Mutating a minibinder against a putative GIY-YIG endonuclease

The starting design is a 74-residue minibinder that lays its first two helices against a putative GIY-YIG superfamily endonuclease from Actinomycetes.

Starting design: MSKKEEVYELFKKHYKFLKEKLKSEEGISKKDEKKELISEAAIFLRYFGFSKEEAKKLAKEFLKILEKEEKEKQ

Target: MPYTYIVRCADDTYYVGSTWDVEARVWQHNSPDLGATYTRSRRPVTLVWSCWFDSIEQAFAYEKRVQGWSRRKREALIRGEYDALPDLSRRAAVQRRAAERDGGFEAQA

In silico complex, binder last:
Amino acid sequence: MPYTYIVRCADDTYYVGSTWDVEARVWQHNSPDLGATYTRSRRPVTLVWSCWFDSIEQAFAYEKRVQGWSRRKREALIRGEYDALPDLSRRAAVQRRAAERDGGFEAQA
Amino acid sequence: MSKKEEVYELFKKHYKFLKEKLKSEEGISKKDEKKELISEAAIFLRYFGFSKEEAKKLAKEFLKILEKEEKEKQ
Repeated sequence: MPYTYIVRCADDTYYVGSTWDVEARVWQHNSPDLGATYTRSRRPVTLVWSCWFDSIEQAFAYEKRVQGWSRRKREALIRGEYDALPDLSRRAAVQRRAAERDGGFEAQA
Repeated sequence: MSKKEEVYELFKKHYKFLKEKLKSEEGISKKDEKKELISEAAIFLRYFGFSKEEAKKLAKEFLKILEKEEKEKQ
């Protein structure tokens, strides 16, 4: 299942990506030679938000939208303040609660 | 269609998006771009059930085919 995700980097910046396995990808970001160029020099990174989609096309489209948002909007998304972000916010809220119930990937980062 | 062919067609869509994202990043070297593409391909292949060794091998194979197709379109 493809995901859009946000990690917080060590320099308190955010990186937005999309992937088929968010847990494995975050592990890669924290590895010396496997992450993205942006995150490689900003380790450790912590998963702070994720949302799955039916297709990689949808996950990438959402990634592009979030990349165009201000830091304040991205932080609202991360905090679950979805009322100000109507697009896809309900889907993300449902999925985020399920991840938190299962002991969430965020606890490992 | 075989599992390998089905997985290749799914990855082909992801590859196009990854390339588009990496093109927009200033200062990324071709070496770093290739590393990122290989890393993402390996995650994709492991997700679809290939072993670690198979995923490494197929990731390079898929990227080689896709790069060839890109050049033929130009």

Binder helix 1 covers target W20, I56 and F60, while helix 2 crosses the target helix bearing R25 and Q28 and reaches the following loop. Residues belong to the binder unless marked as the target's. All structures and binding outcomes here are computed, not measured. Each mutant is made from, and compared with, the baseline, the best design so far.

1. What does D32L/E36Q do to helix 2, where D32 and E36 form salt bridges with target R40 and R25, respectively? Prediction: A large loss of affinity, with no reliable placement of the binder. Neutralizing both acids at once may leave the arginines poorly matched.

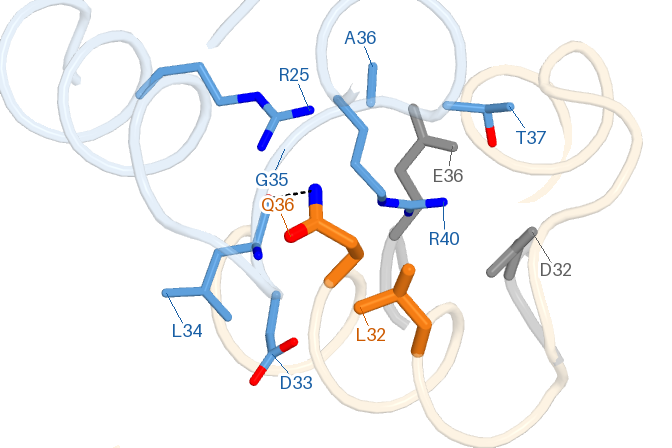
D32L/E36Q near target R25 and R40, with old side chains gray, new ones orange and target residues blue. In every panel, a dashed line is a polar contact in that particular model; the description keeps to bonds found in a majority of the models.

2. How does H14Y/E40D fare, given that H14 hydrogen-bonds to target W20 and E40 pairs with target R25? Prediction: Affinity is lower. The binding pose is uncertain, so contacts cannot distinguish the bigger ring's effect from the shorter acid's.

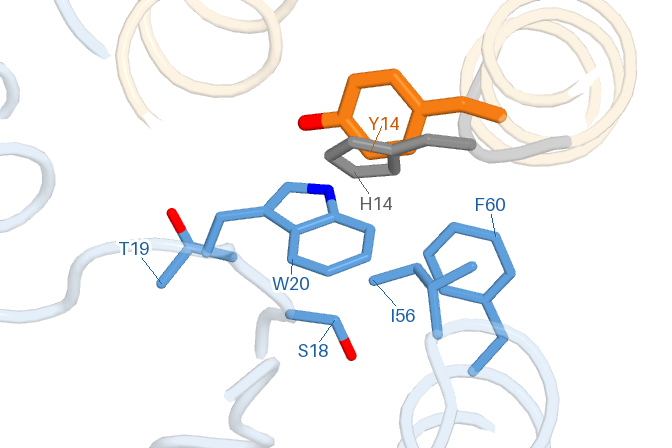
H14Y beside target W20, I56 and F60.

3. Does A42V matter, at a helix 2 position without lasting target contact? Prediction: It is expected to help, and joins the baseline. Valine makes no steady contact either, though L10 replaces H14 in packing against target W20. The contacts do not explain the gain.

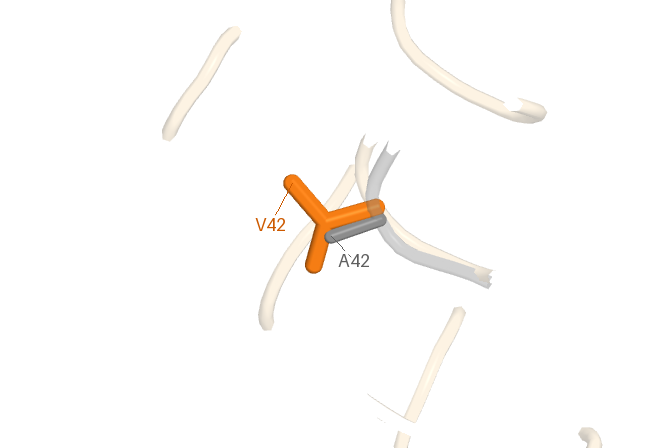
A42V, with no target residue near enough to draw.

4. What about H14Q/E40D, where H14 meets target W20, I56 and F60, and E40 bridges to target R25? Prediction: Affinity is much lower. D40 keeps the bridge, but Q14 touches only target F60, suggesting that lost contact at position 14 contributes.

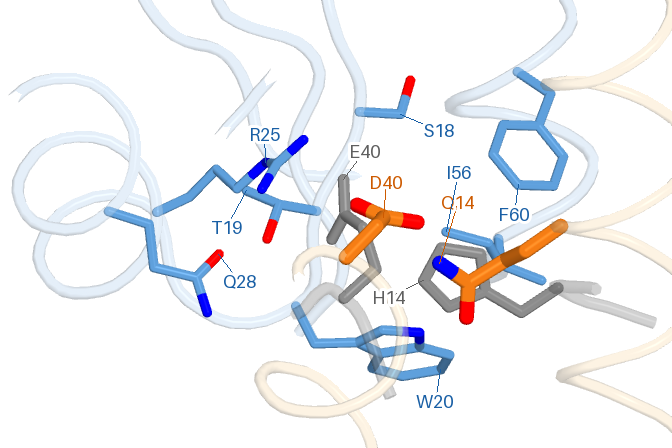
H14Q/E40D with target W20, R25, I56 and F60.

5. What follows from E40Q/K52Q, which neutralizes a partner of target R25 and a helix 3 lysine outside the interface? Prediction: A gain, and both mutations are kept. Q40 still rests against target R25 and adds hydrogen bonds to target T19 and the S18 backbone. An amide, able to donate and accept, may suit this strand, although neither mutation is tested alone.

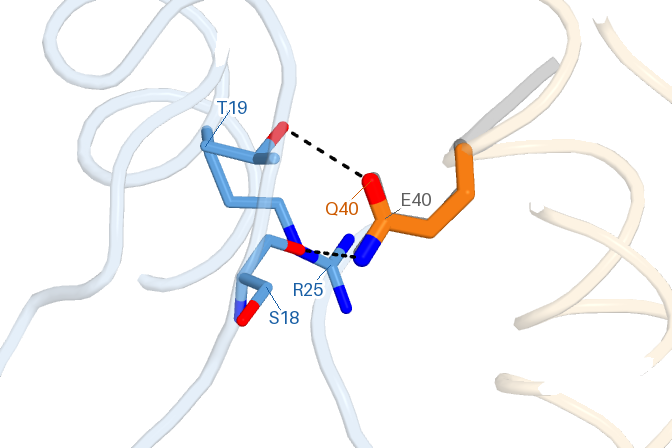
E40Q with target S18, T19 and R25.

6. F17 lies against target I56, E57 and F60, and E36 bonds to target Y15 and R25; what does F17R/E36V do? Prediction: It is expected to hurt badly. No dependable pose emerges. Burying arginine or losing polar bonds at position 36 could be responsible.

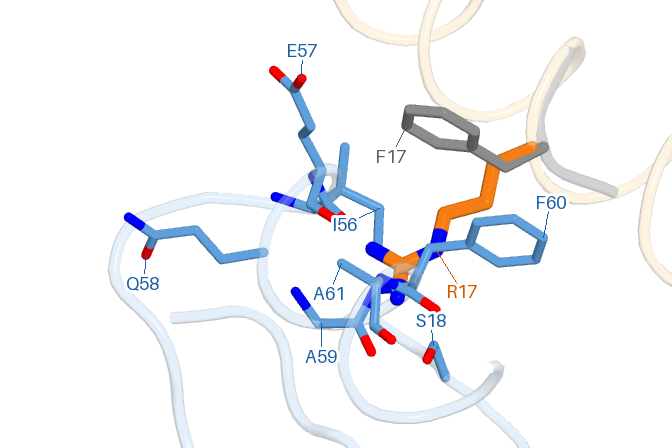
F17R, overlaid on the earlier pose, near target I56, E57 and F60.

7. How does H14Y/D32E/I43L/F44A compare, altering three residues that touch target W20 and the acid facing target R40? Prediction: Affinity is lower. E32 keeps the salt bridge and Y14 bonds to the target S18 backbone, but L43 loses target W20. Poorer packing around that ring is one possible cause.

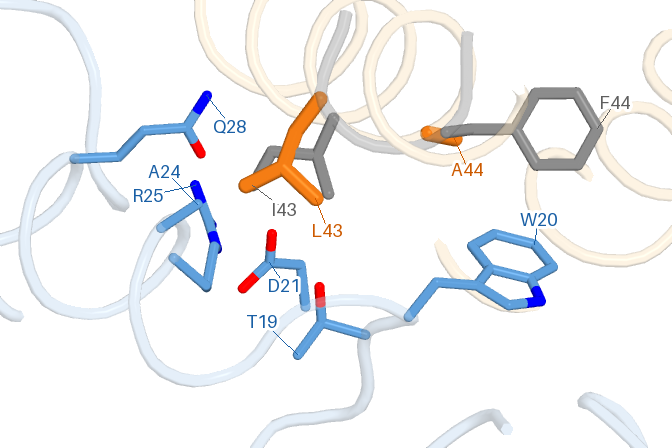
I43L/F44A beside target W20, A24 and R25.

8. What if F17A/K21N shortens two helix 1 residues lying on target F60, with K21 also bonded to target Y15, V16 and E63? Prediction: Affinity is higher, making this the baseline. Both still touch target F60, N21 hydrogen-bonds to target E63, and H14 and L18 gain packing against target W20. Smaller side chains may let the helix settle better.

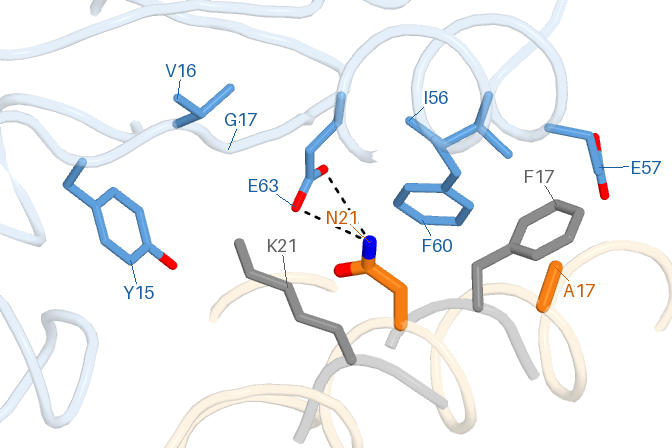
F17A/K21N with target Y15, E57, F60 and E63.

9. What comes of H14Y/N21E/S39N/R46K, where H14 bonds to target E57, N21 to target E63, S39 to target Q28 and L34, and R46 has no regular partner? Prediction: A large loss. E21 gains a bond to target Q67 but sits near target E63, and Y14 lacks histidine's bond. Repulsion between the acids plausibly contributes.

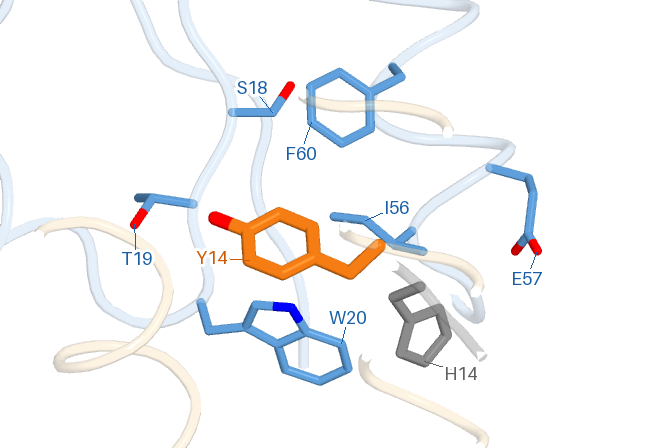
H14Y near target W20, I56, E57 and F60.

10. A17 touches target E57 and F60, while I43 nestles among target W20, D21, A24, R25 and Q28; how does A17S/I43Q fare? Prediction: Affinity is far lower, and the binder's position is unresolved. Both sites may prefer nonpolar groups, which need no hydrogen-bond partners when buried.

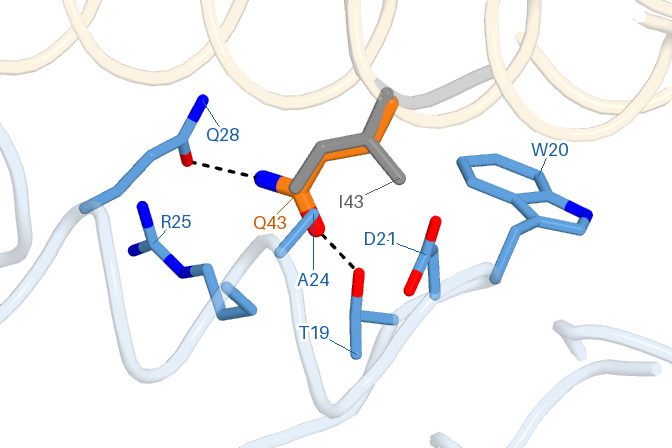
I43Q among target W20, A24, R25 and Q28.

11. What happens when D32Y/E36R/I43M/F44Y replaces the acids facing target R40 and R25 and two residues touching target W20? Prediction: A steep loss, without a trustworthy pose. R36 may repel target R25, though any of the mutations could contribute.

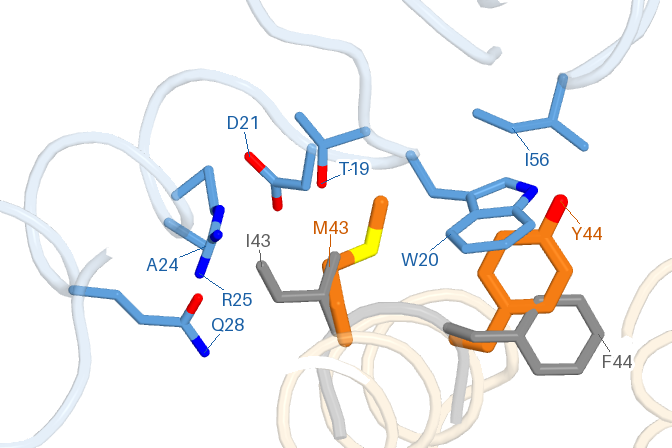
I43M/F44Y, overlaid on the earlier pose, near target W20 and R25.

12. How does N21Y/E36L do, replacing the polar partners of target E63 and R25? Prediction: It is expected to hurt greatly. The complex is too uncertain to read, but leucine cannot make E36's hydrogen bond or salt bridge, which may matter.

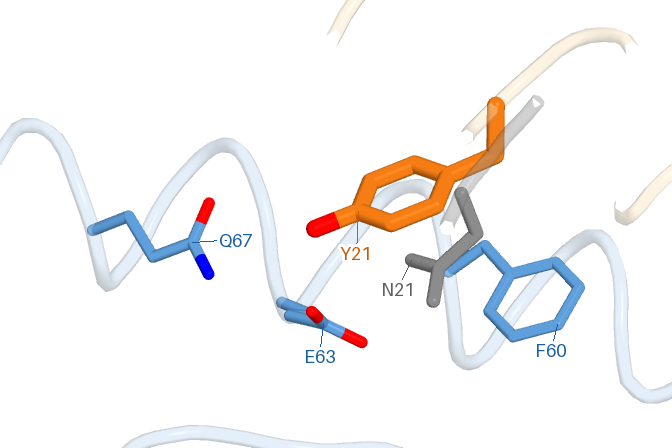
N21Y, overlaid on the earlier pose, near target F60, E63 and Q67.

13. What about A17L/E25Y/D32L/E36Q, changing the alanine on target F60 and three acids bonded to target T37? Prediction: Affinity is much lower. L17 keeps target F60, Y25 and L32 make packing contacts, and Q36 bonds to target T37. The salt bridges to target R25 and R40 both vanish, a likely cost shared with mutant 1.

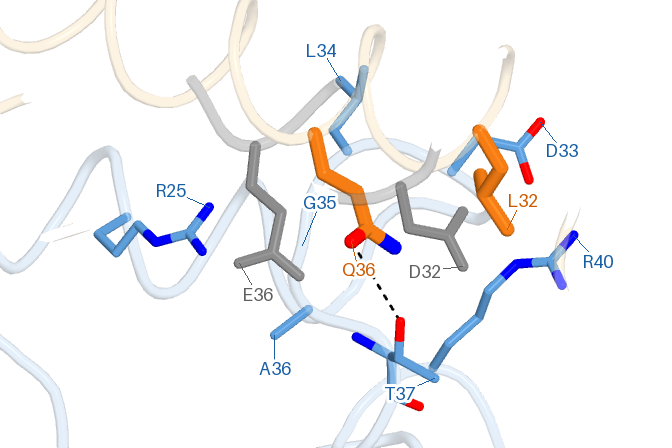
D32L/E36Q with target R25, T37 and R40.

14. E6 has no steady partner, H14 meets target W20, I56 and E57, E36 pairs with target R25, and S39 bonds to target Q28 and L34; what does E6K/H14D/E36Q/S39A do? Prediction: A gain, and all four enter the baseline. Q36 hydrogen-bonds to target R25 and the backbone of target L34 and G35, while A39 retains its backbone bond to target Q28. D14 preserves the packing despite the nearby like charge of target E57. No single mutation earns the credit, but position 36 evidently need not be charged.

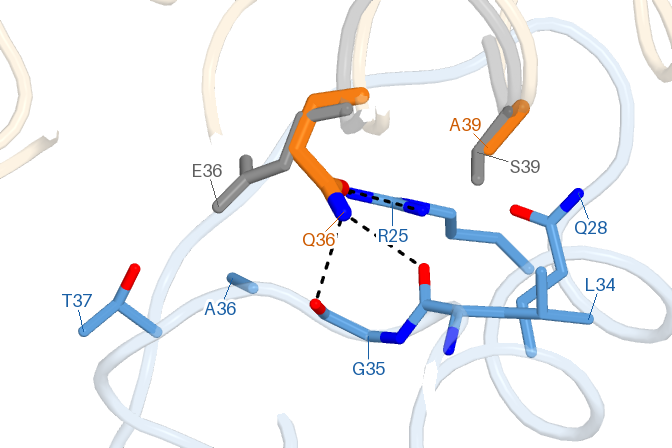
E36Q/S39A with target R25, Q28, L34 and G35.

15. How does Q40Y affect the site bonded to target S18 and T19? Prediction: Affinity is lower. Tyrosine leans on target W20 and R25 but makes neither bond, and L18 loses target W20. The added ring apparently cannot repay those losses.

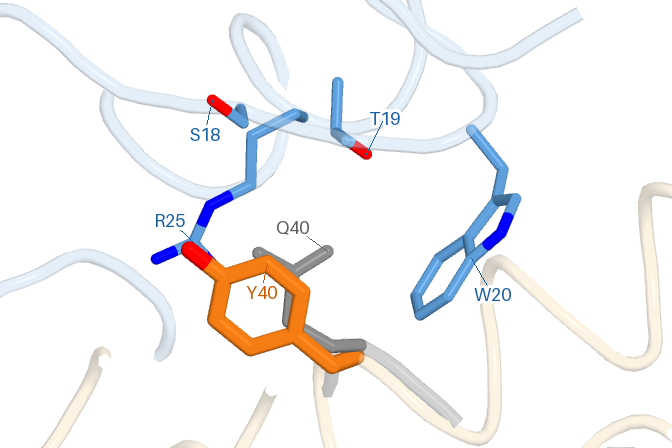
Q40Y beside target S18, T19, W20 and R25.

16. What does I43Y do where isoleucine sits between target W20 and the helix bearing target A24? Prediction: A large loss, with no convincing docked arrangement. This lone mutation suggests the site is too tight for a ring, or unsuited to its hydroxyl.

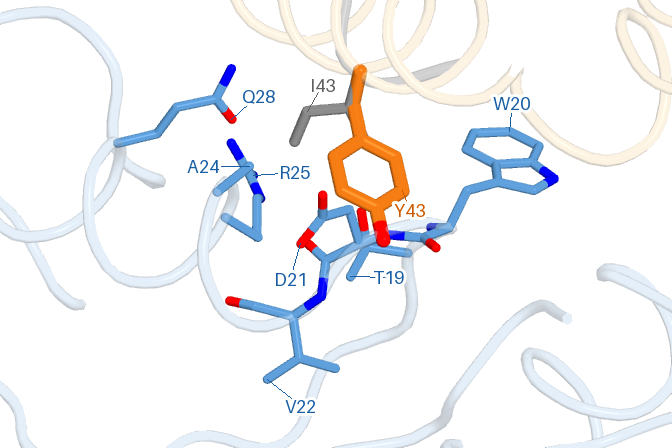
I43Y, overlaid on the earlier pose, among target W20, A24 and Q28.

17. And A17W, where alanine touches target E57 and F60? Prediction: It is expected to hurt. Tryptophan contacts only target E57, and L18 leaves target W20, perhaps because the bulk shifts helix 1.

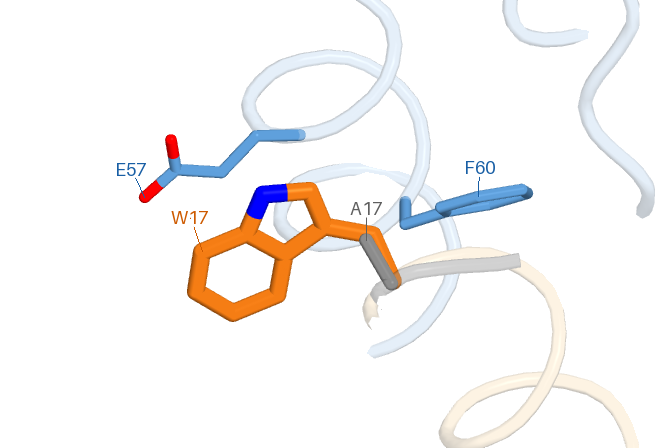
A17W beside target E57 and F60.

18. How does S24W/E25F/I43W/F44V fare, when S24 bonds to target K64, loop residue E25 touches target Y15, and I43 and F44 meet target W20? Prediction: Affinity is far lower, and the pose is unclear. Crowding at position 43 would fit mutant 16, though the other mutations may add to it.

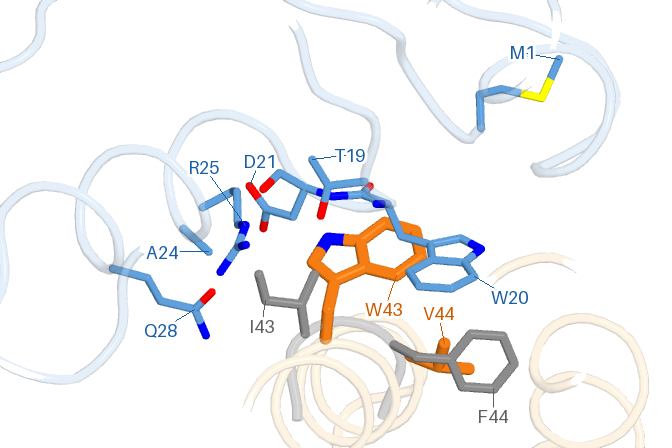
I43W/F44V, overlaid on the earlier pose, near target W20, A24 and R25.

The best design is mutant 14, with predicted affinity far higher than the start's. It carries E6K/H14D/F17A/K21N/E36Q/S39A/E40Q/A42V/K52Q.

Final design: MSKKEKVYELFKKDYKALKENLKSEEGISKKDEKKQLIAQAVIFLRYFGFSQEEAKKLAKEFLKILEKEEKEKQ

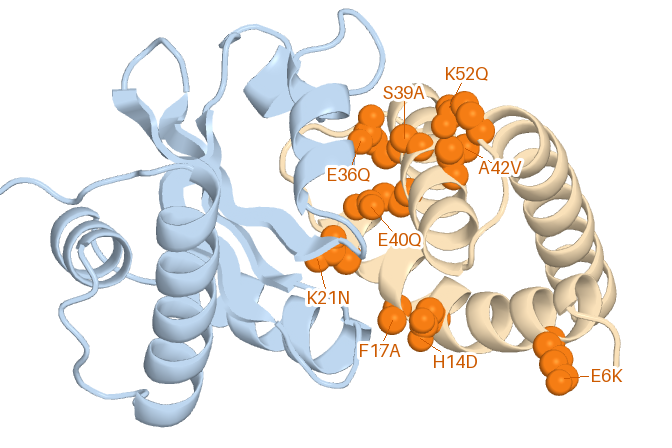
The final complex, with the target pale blue, the binder pale orange and side chains differing from the start as orange spheres.

Against this target, the predictions favor close packing around target W20 and F60, supplied by D14, A17, L18, I43 and F44. They prefer isoleucine at 43, where every mutant with a replacement fares worse, and a small residue at 17 paired with asparagine at 21, facing target E63. Valine at 42 helps for reasons the contacts leave open.

Beside that core, they favor glutamine at 40 for target S18 and T19, a polar partner at 36 for target R25 and the nearby loop, and probably an acid at 32 for target R40, though 32 and 36 never change alone. They disfavor tryptophan at 17 and tyrosine at 40 or 43. Combined mutations also caution against an acid at 21, a nonpolar or positive residue at 36, and removing the acids at 32 and 36 together.